# Shaping a nanobody against a YbaB/EbfC family protein

The site on this target, a YbaB/EbfC DNA-binding family protein from Actinoplanes, is largely helical and sets aromatic and aliphatic side chains beside polar and charged ones. A binder has to cover the greasy surface without stripping water from polar groups that it cannot offer a new partner.

Target sequence: MPQDPDDLLIDWQQRVGQQTEASRELSHRMQQVNGSAESPDGDVVVTVDHAGGLSSLTLADEAMRLYPEELAELIMATNRRAQSRLSEEMGELVKGMFGSDSATTSFIAGTYAEQFPASEDDEREGRGR

Starting nanobody: QVQLVETGGGLVQAGGSLRLSCAASGNSFSLYNMGWYRQAPGKQRELVAAITTKGSTLYADSVQGRFTISRDNAKNAVYLQMNSLTPEDTAVYFCNAIRGPNFFVPSSDSYWGQGTQVTVSS

Predicted structure:
């Protein structure tokens, strides 16, 4: 049995059965997806990885003029928007791979959307007609 | 961190039923998405069923309609009810917990049990 955690994760991906070759490709493509967002003034930029974890945070000098609580709230809001973008990108990925009416598409897209809901700004943009 | 222990495996005749249980120890079980995987000798480990923190489920095509995943956050447990078993269901069954939505992707926040053997005889 492999003892290295990285070996176990690689083993798992490669050992997903032959009937799941699409799952192997899915795992690979999902790992390359990220989400990014910036604050309204661009002073805060956040990127999250495929799991929604913070992978990059950039603060402009202007951001340092905010009170700490204001800066923290701005960072958290920007992170939620980055996570919402990630959810959108994942939804598009699985729809492209499996079609919109696949159980796999519904499960993956739904799971991301439940954990990383759309923001108010996204709702206005998404349905502006 | 979470430790997972599977129970309920055993020998059963084809057409029979088993119920697997996965007991979780550790904090924050309700925040984990859960899954059951299986691995037959000489075959790759495959997802059998998954359940999210909010109760949404996914099943492998080969078990759809025969297996049911469920969870009980008060007992820190996840279950797999297996009906209409066939010899092709013979495998070691593993419980899995993951904090994120990325079921099919390796993650450092993923935990595995030791597995429980299910053997279905004809």
């Amino acid at each position: 049995m492999p003892q290295d955690p990285d070996d176990l994760l690689i083993d798992w991906q490669q050992r997903v059965g032959q009937q799941t070759e699409a799952s192997r490709e899915l795992s690979h493509r999902m790992q390359q997806v990220n989400g990014s967002a910036e604050s309204p003034d661009g002073d805060v930029v956040v990127t999250v990885d495929h799991a929604g974890g913070l992978s990059s945070l950039t603060l402009a000098d202007e951001a340092m003029r905010l009170y700490p609580e204001e800066l923290a709230e701005l960072i958290m809001a920007t992170n939620r928007r980055a996570q919402s973008r990630l959810s959108e990108e994942m939804g598009e990925l699985v729809k492209g791979m499996f079609g919109s009416d696949s159980a796999t598409t519904s499960f993956i897209a739904g799971t991301y959307a439940e954990q990383f809901p759309a923001s108010e700004d996204d709702e206005r943009e998404g349905r502006g007609r | 961190q979470v430790q997972l222990v599977e129970t309920g495996g055993g020998l059963v005749q084809a057409g029979g039923s088993l119920r697997l249980s996965c007991a979780a120890s550790g904090n924050s079980f309700s925040l984990y998405n859960m899954g059951w995987y299986r691995q037959a000798p000489g075959k790759q480990r495959e997802l059998v069923a998954a359940i999210t923190t909010k109760g949404s489920t996914l099943y492998a095509d080969s078990v759809q309609g025969r297996f049911t995943i469920s969870r009980d956050n008060a007992k820190n447990a996840v279950y797999l009810q297996m009906n209409s078993l066939t010899p092709e269901d013979t495998a070691v069954y593993f419980c899995n917990a993951i904090r994120g939505p990325n079921f099919f992707v390796p993650s450092s926040d993923s935990y595995w049990g030791q597995g429980t053997q299910v053997t279905v005889s004809s």

All structures and outcomes here are computed, and none has been tested experimentally. Numbering is sequential along each chain and follows no antibody scheme. Mutations are always in the nanobody, and each round is compared with the reference, the best design up to that point.

## Round 1: N102→I

N102, in CDR3, rests against target H50 and A51. With isoleucine there, the nanobody is predicted to bind far more weakly. No reliable placement emerges, so it is only a guess that the loop needs the polar amide. The starting design remains the reference.

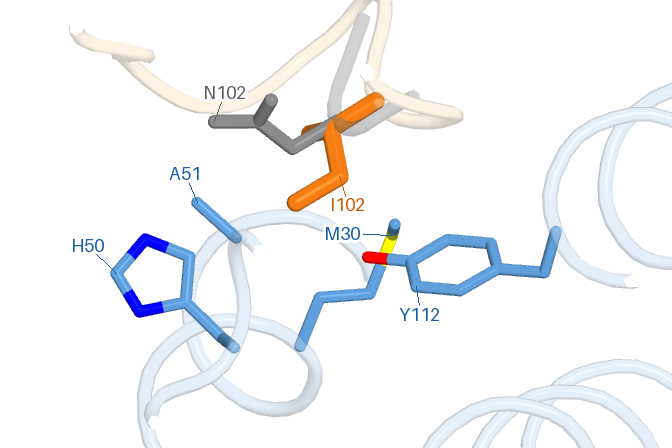
N102→I, with the old side chain gray, the new one orange, and target M30, H50, A51 and Y112 blue. Each close-up shows one of several predicted models, with close polar atoms joined by dashes; only those that persist from model to model count as bonds in the text.

## Round 2: S107→I

The nanobody's S107, also in CDR3, only grazes target L9. Isoleucine is disfavored by the calculation and is dropped. The complex becomes uncertain, and so faint an original contact does not explain why.

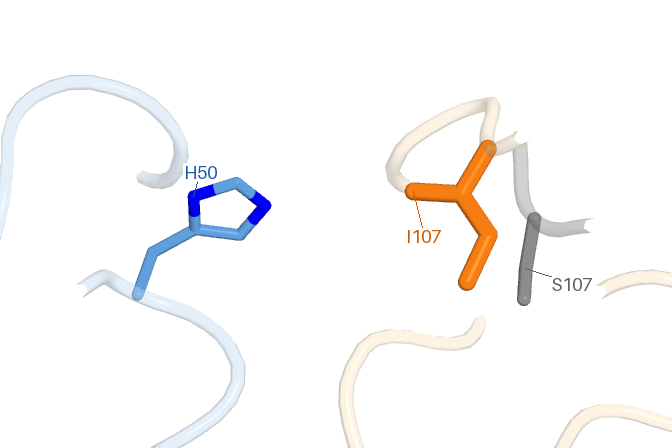
S107→I, shown with target H50.

## Round 3: P101→N

P101 in CDR3 lies against target T111, Y112 and F116. Asparagine is expected to reduce affinity sharply and is not kept. The variant has no dependable pose; plausibly it misses both proline's nonpolar ring and its restraint on the backbone.

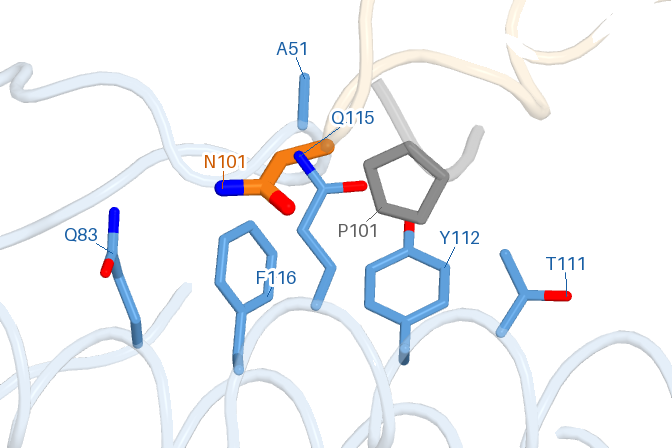
P101→N laid onto the earlier design's pose, with target A51, T111, Y112, Q115 and F116.

## Round 4: P101→Y

Tyrosine replaces the same proline beside target T111, Y112 and F116. This variant is predicted to bind more weakly, so proline stays. Its position on the target is unresolved, but the result suggests that an aromatic ring cannot stand in for proline's shape.

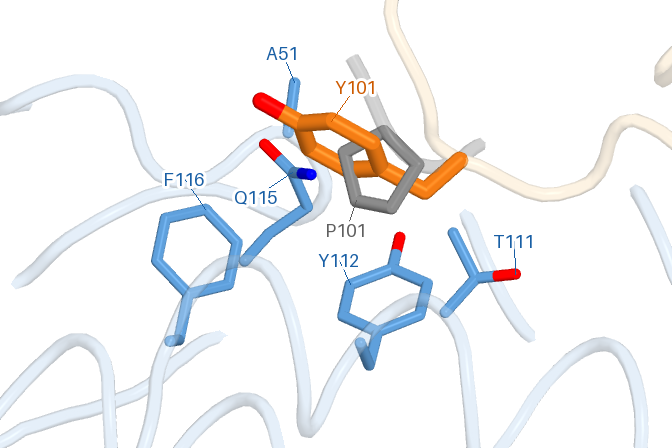
P101→Y among target A51, T111, Y112, Q115 and F116.

## Round 5: N33→I/T53→R/K54→G/F103→P

N33 in CDR1 brushes target T111 and Q115. In CDR2, T53 has no consistent partner and K54 leans on target E114, while F103 in CDR3 meets target F107. The combination is favored by the calculation and becomes the reference.

In a shifted pose, I33 packs against target T111, the backbones of R53 and G54 hydrogen-bond to target E114, and P103 still meets target F107. P101 reaches target A51 and exchanges its packing on target T111 for a backbone hydrogen bond. N102 moves from target H50 and A51 to target Y112. Glycine may let CDR2 turn its backbone toward the carboxylate, and proline may stiffen CDR3, but no single mutation can be credited.

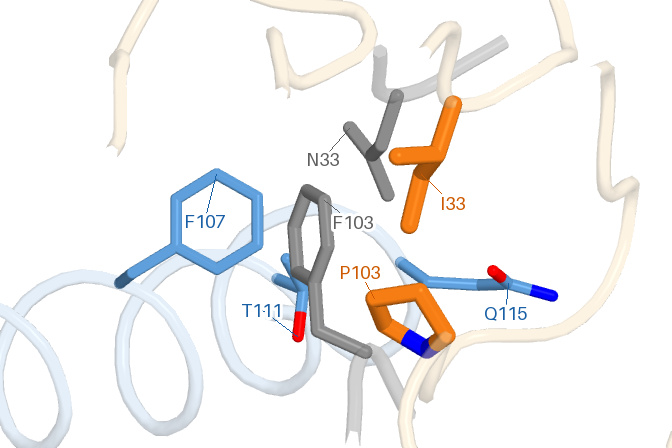
F103→P and N33→I with target F107, T111 and Q115.

## Round 6: S110→T

S110 in CDR3 makes no lasting contact with the target. Threonine leaves predicted affinity about the same and is not adopted. Although the pose shifts, the new residue also lacks a partner, so its extra methyl group probably has nothing to cover.

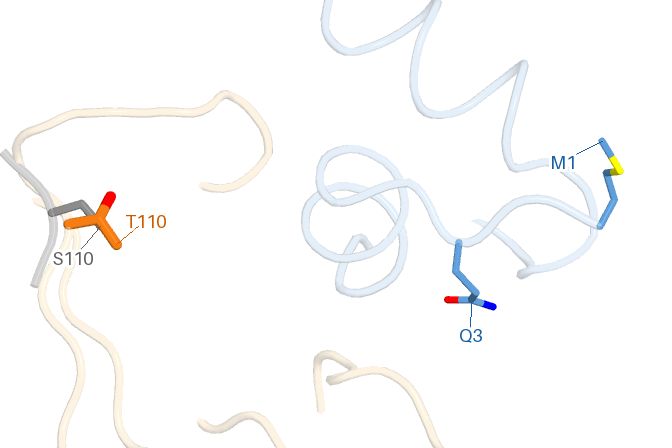
S110→T, shown with target M1 and Q3.

## Round 7: P101→H

P101 now sits among target A51, Y112, Q115 and F116, with its backbone bonded to target T111. Histidine is expected to reduce affinity, and the reference stands. In a different pose, H101 touches target T111, Y112 and Q115 and hydrogen-bonds to that glutamine. The new bond apparently does not repay the loss of the backbone bond and of packing against target A51 and F116.

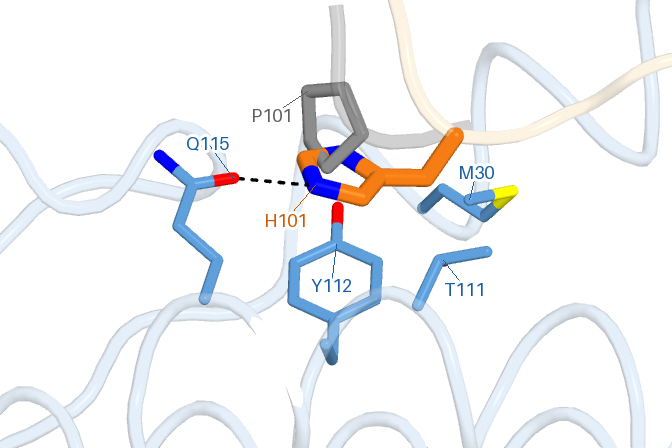
P101→H, with the old binder laid onto the new pose, beside target M30, T111, Y112 and Q115.

## Round 8: T57→W

T57 in CDR2 is at the fringe of target F107. The calculation is essentially indifferent to tryptophan, so threonine is retained. The pose shifts, yet even this large ring only skims target F107, suggesting that the side chain points away from useful surface.

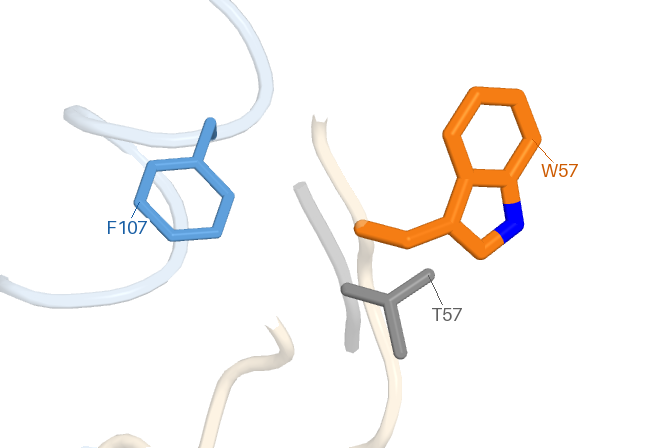
T57→W near target F107.

## Round 9: F104→K

F104 in CDR3 nestles against target L8, F107 and I108. Lysine is strongly disfavored by the calculation and is discarded. No trustworthy complex results. The likely cost is exchanging an aromatic ring for a charge among hydrophobic neighbors that cannot solvate it.

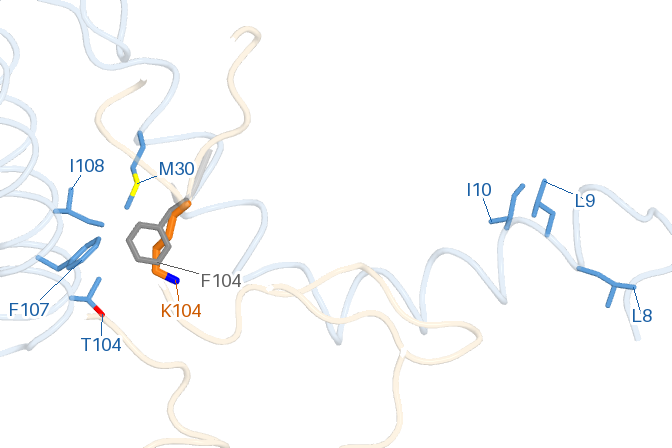
F104→K with target residues including L8, M30, F107 and I108.

## Round 10: S56→N/G100→P/P101→M/S110→E

S56 in CDR2 lightly touches target F107. In CDR3, G100 grazes target Q115, P101 engages target A51, T111, Y112, Q115 and F116, and S110 is free. The variant is predicted to bind much more weakly and is set aside. It cannot be placed with confidence. Losing P101 is a reasonable suspect, given the single mutations there, but the other changes may contribute.

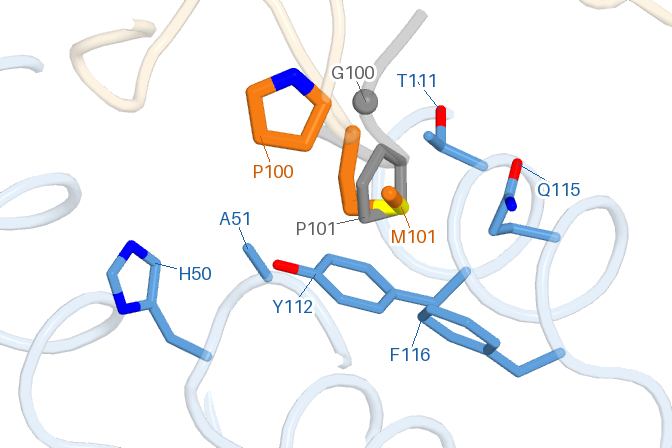
P101→M and G100→P with target H50, A51, T111, Y112, Q115 and F116.

## Round 11: S56→T/L58→R/N102→L/S110→G

In CDR2, S56 skims target F107 and L58 covers target A103 and F107. In CDR3, N102 packs against and hydrogen-bonds to target Y112, while S110 has no partner. These mutations are expected to reduce affinity greatly, and none is kept. The binding geometry is unclear. A charge on a nonpolar patch or the loss of the amide could each be responsible, though their effects cannot be separated.

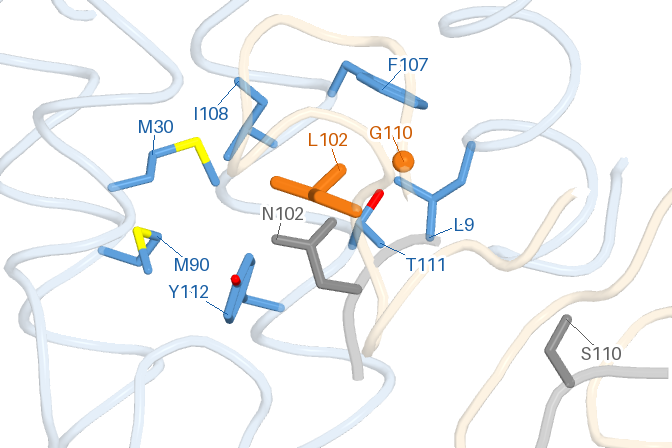
N102→L and S110→G with target residues including M30, F107, I108 and Y112.

## Round 12: S56→L

S56, with its marginal contact to target F107, now changes alone. The leucine variant is predicted to bind more tightly and becomes the reference.

L56 settles over target G110 as the pose shifts. Glycine has no side chain and leaves a patch of helix exposed, which leucine is probably long and nonpolar enough to cover. Target Q115 also changes partners, leaving P101 to pack against R53 and hydrogen-bond to the G100 backbone, so some of the gain may be indirect.

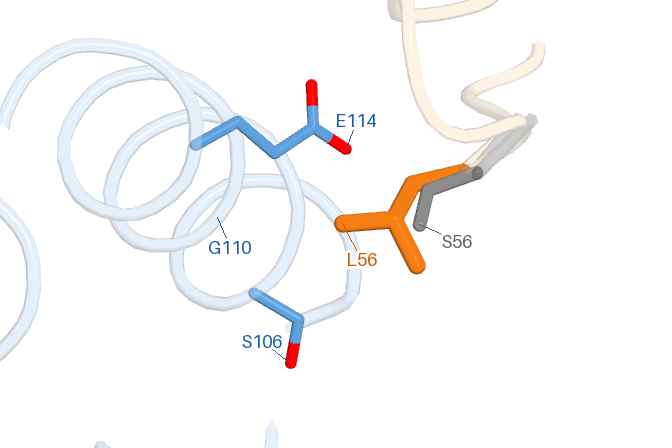
S56→L alongside target S106, G110 and E114.

## Round 13: N102→F

In this reference, N102 contacts target M30 and Y112 and hydrogen-bonds to the tyrosine. Phenylalanine is heavily disfavored by the calculation, so asparagine stays.

The pose shifts and F102 hardly reaches target Y112. P101 gains target Q115 and F104 gains target L26, but P101 leaves target A51, and the backbone bonds from G100 and P101 to target Q115 and T111 disappear. Together with the isoleucine result, this suggests that a compact polar residue helps seat the whole loop.

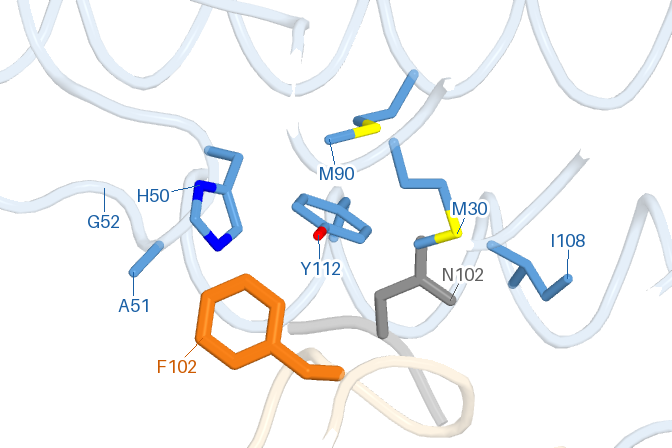
N102→F with target residues including M30, A51, I108 and Y112.

## Round 14: T57→I

T57 still makes only glancing contact with target F107. Isoleucine brings no appreciable change in predicted affinity and is not carried forward. It remains just as peripheral, consistent with the tryptophan result. The R53 backbone bond to target E114 is lost without evident cost.

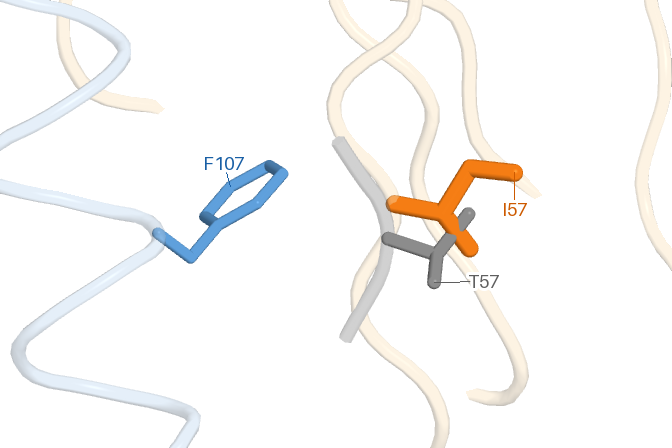
T57→I beside target F107.

## Round 15: I51→A/G54→D/P101→S/F104→Y

In CDR2, I51 brushes target F107 and the G54 backbone bonds to target E114. P101 packs against target A51, Y112 and F116, and F104 against target I108; their backbones bond to target T111 and S27, respectively. The set is predicted to bind far more weakly, leaving the reference unchanged.

The new alanine still only brushes target F107, while D54 brings its negative charge close to target E114. S101 keeps the backbone bond and the contact with target Y112, and hydrogen-bonds to target Q115. Y104 touches target L26, M30, T104 and I108. R53 loses its hold on target E114 and Q115, and G100 its bond to target Q115. Charge repulsion and the missing proline are plausible causes, although neither is isolated here.

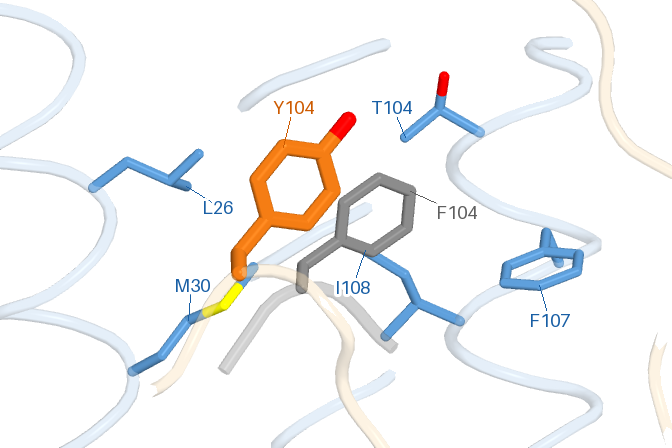
F104→Y amid target L26, M30, T104, F107 and I108.

## Round 16: I33→M

I33 in CDR1 rests on target T111. Methionine is neither favored nor disfavored by the calculation, and isoleucine remains. M33 reaches target F107 as well as T111, L56 gains target E114, and P101 gains target Q115, while R53 loses its backbone bond to target E114. The extra packing may be offset by the cost of ordering a more flexible side chain.

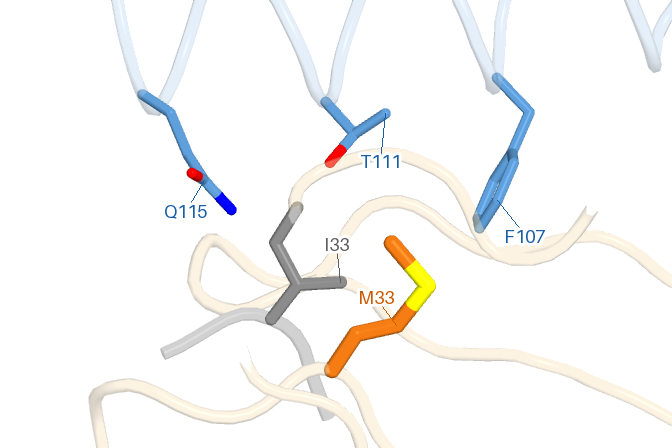
I33→M with target F107, T111 and Q115.

## Round 17: I98→V

I98, at the base of CDR3, has no persistent contact with the target. Valine is expected to enhance affinity, and this variant becomes the reference. V98 has no target partner either, so the contacts do not explain the gain. An effect on how the loop is supported is possible.

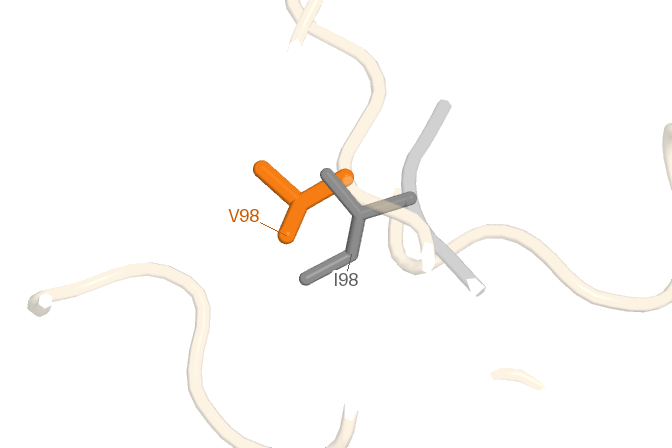
I98→V, with no target residue close enough to be drawn.

## Round 18: P101→L

P101 continues to lie against target A51, Y112 and F116, with its backbone bonded to target T111. Leucine is expected to reduce affinity substantially and is not kept.

L101 preserves all those contacts and adds target Q115, but farther along the loop F104 loses target F107 and P106 loses target Q31. Since polar, aromatic and aliphatic replacements all fare worse, proline's likely contribution is to hold the loop's shape.

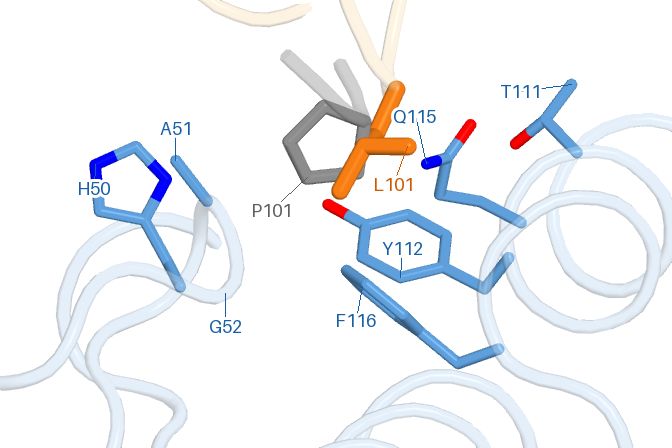
P101→L with target residues including A51, T111, Y112, Q115 and F116.

## The design with N33→I/T53→R/K54→G/S56→L/I98→V/F103→P

The best design combines the mutations of rounds 5, 12 and 17. It is strongly favored by the calculation over the starting nanobody, and its interface is modelled with confidence.

Final sequence: QVQLVETGGGLVQAGGSLRLSCAASGNSFSLYIMGWYRQAPGKQRELVAAITRGGLTLYADSVQGRFTISRDNAKNAVYLQMNSLTPEDTAVYFCNAVRGPNPFVPSSDSYWGQGTQVTVSS

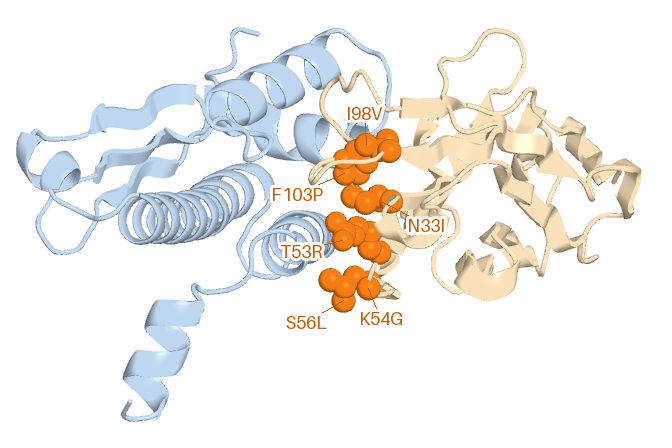
The whole final complex, with the target pale blue, the nanobody pale orange, and side chains that differ from the start as orange spheres.

## What this target wants from a binder

The predictions favor nonpolar cover around target F107, supplied by the nanobody's A50, T52, L58, P103 and F104 and extended over target G110 by leucine at position 56. The polar end of that helix takes hydrogen bonds: T52 and the G54 backbone serve target E114, while R53 and the G100 backbone serve target Q115. The benefit of I33, R53, G54 and P103 is established only as a group.

In CDR3, the predictions favor proline at 101 against target A51, Y112 and F116, a small polar asparagine at 102 beside target Y112, and a hydrophobic ring at 104 against target V16, F107 and I108. V105 and P106 continue the interface over the patch formed by target M30 and Q31, but are untested. Valine is preferred to isoleucine at 98 for reasons the contacts do not reveal.

The calculations argue against replacing P101, putting bulky hydrophobic residues at nanobody position 102 or isoleucine at 107, and placing a positive charge at 104. An acid at 54 and arginine at 58 are suspect, though seen only in combinations. The single mutations tried at nanobody positions 57 and 110, like methionine in place of I33, make little predicted difference. Added contacts alone are a poor guide here, and the favored designs appear to be those that keep CDR3 seated as a whole.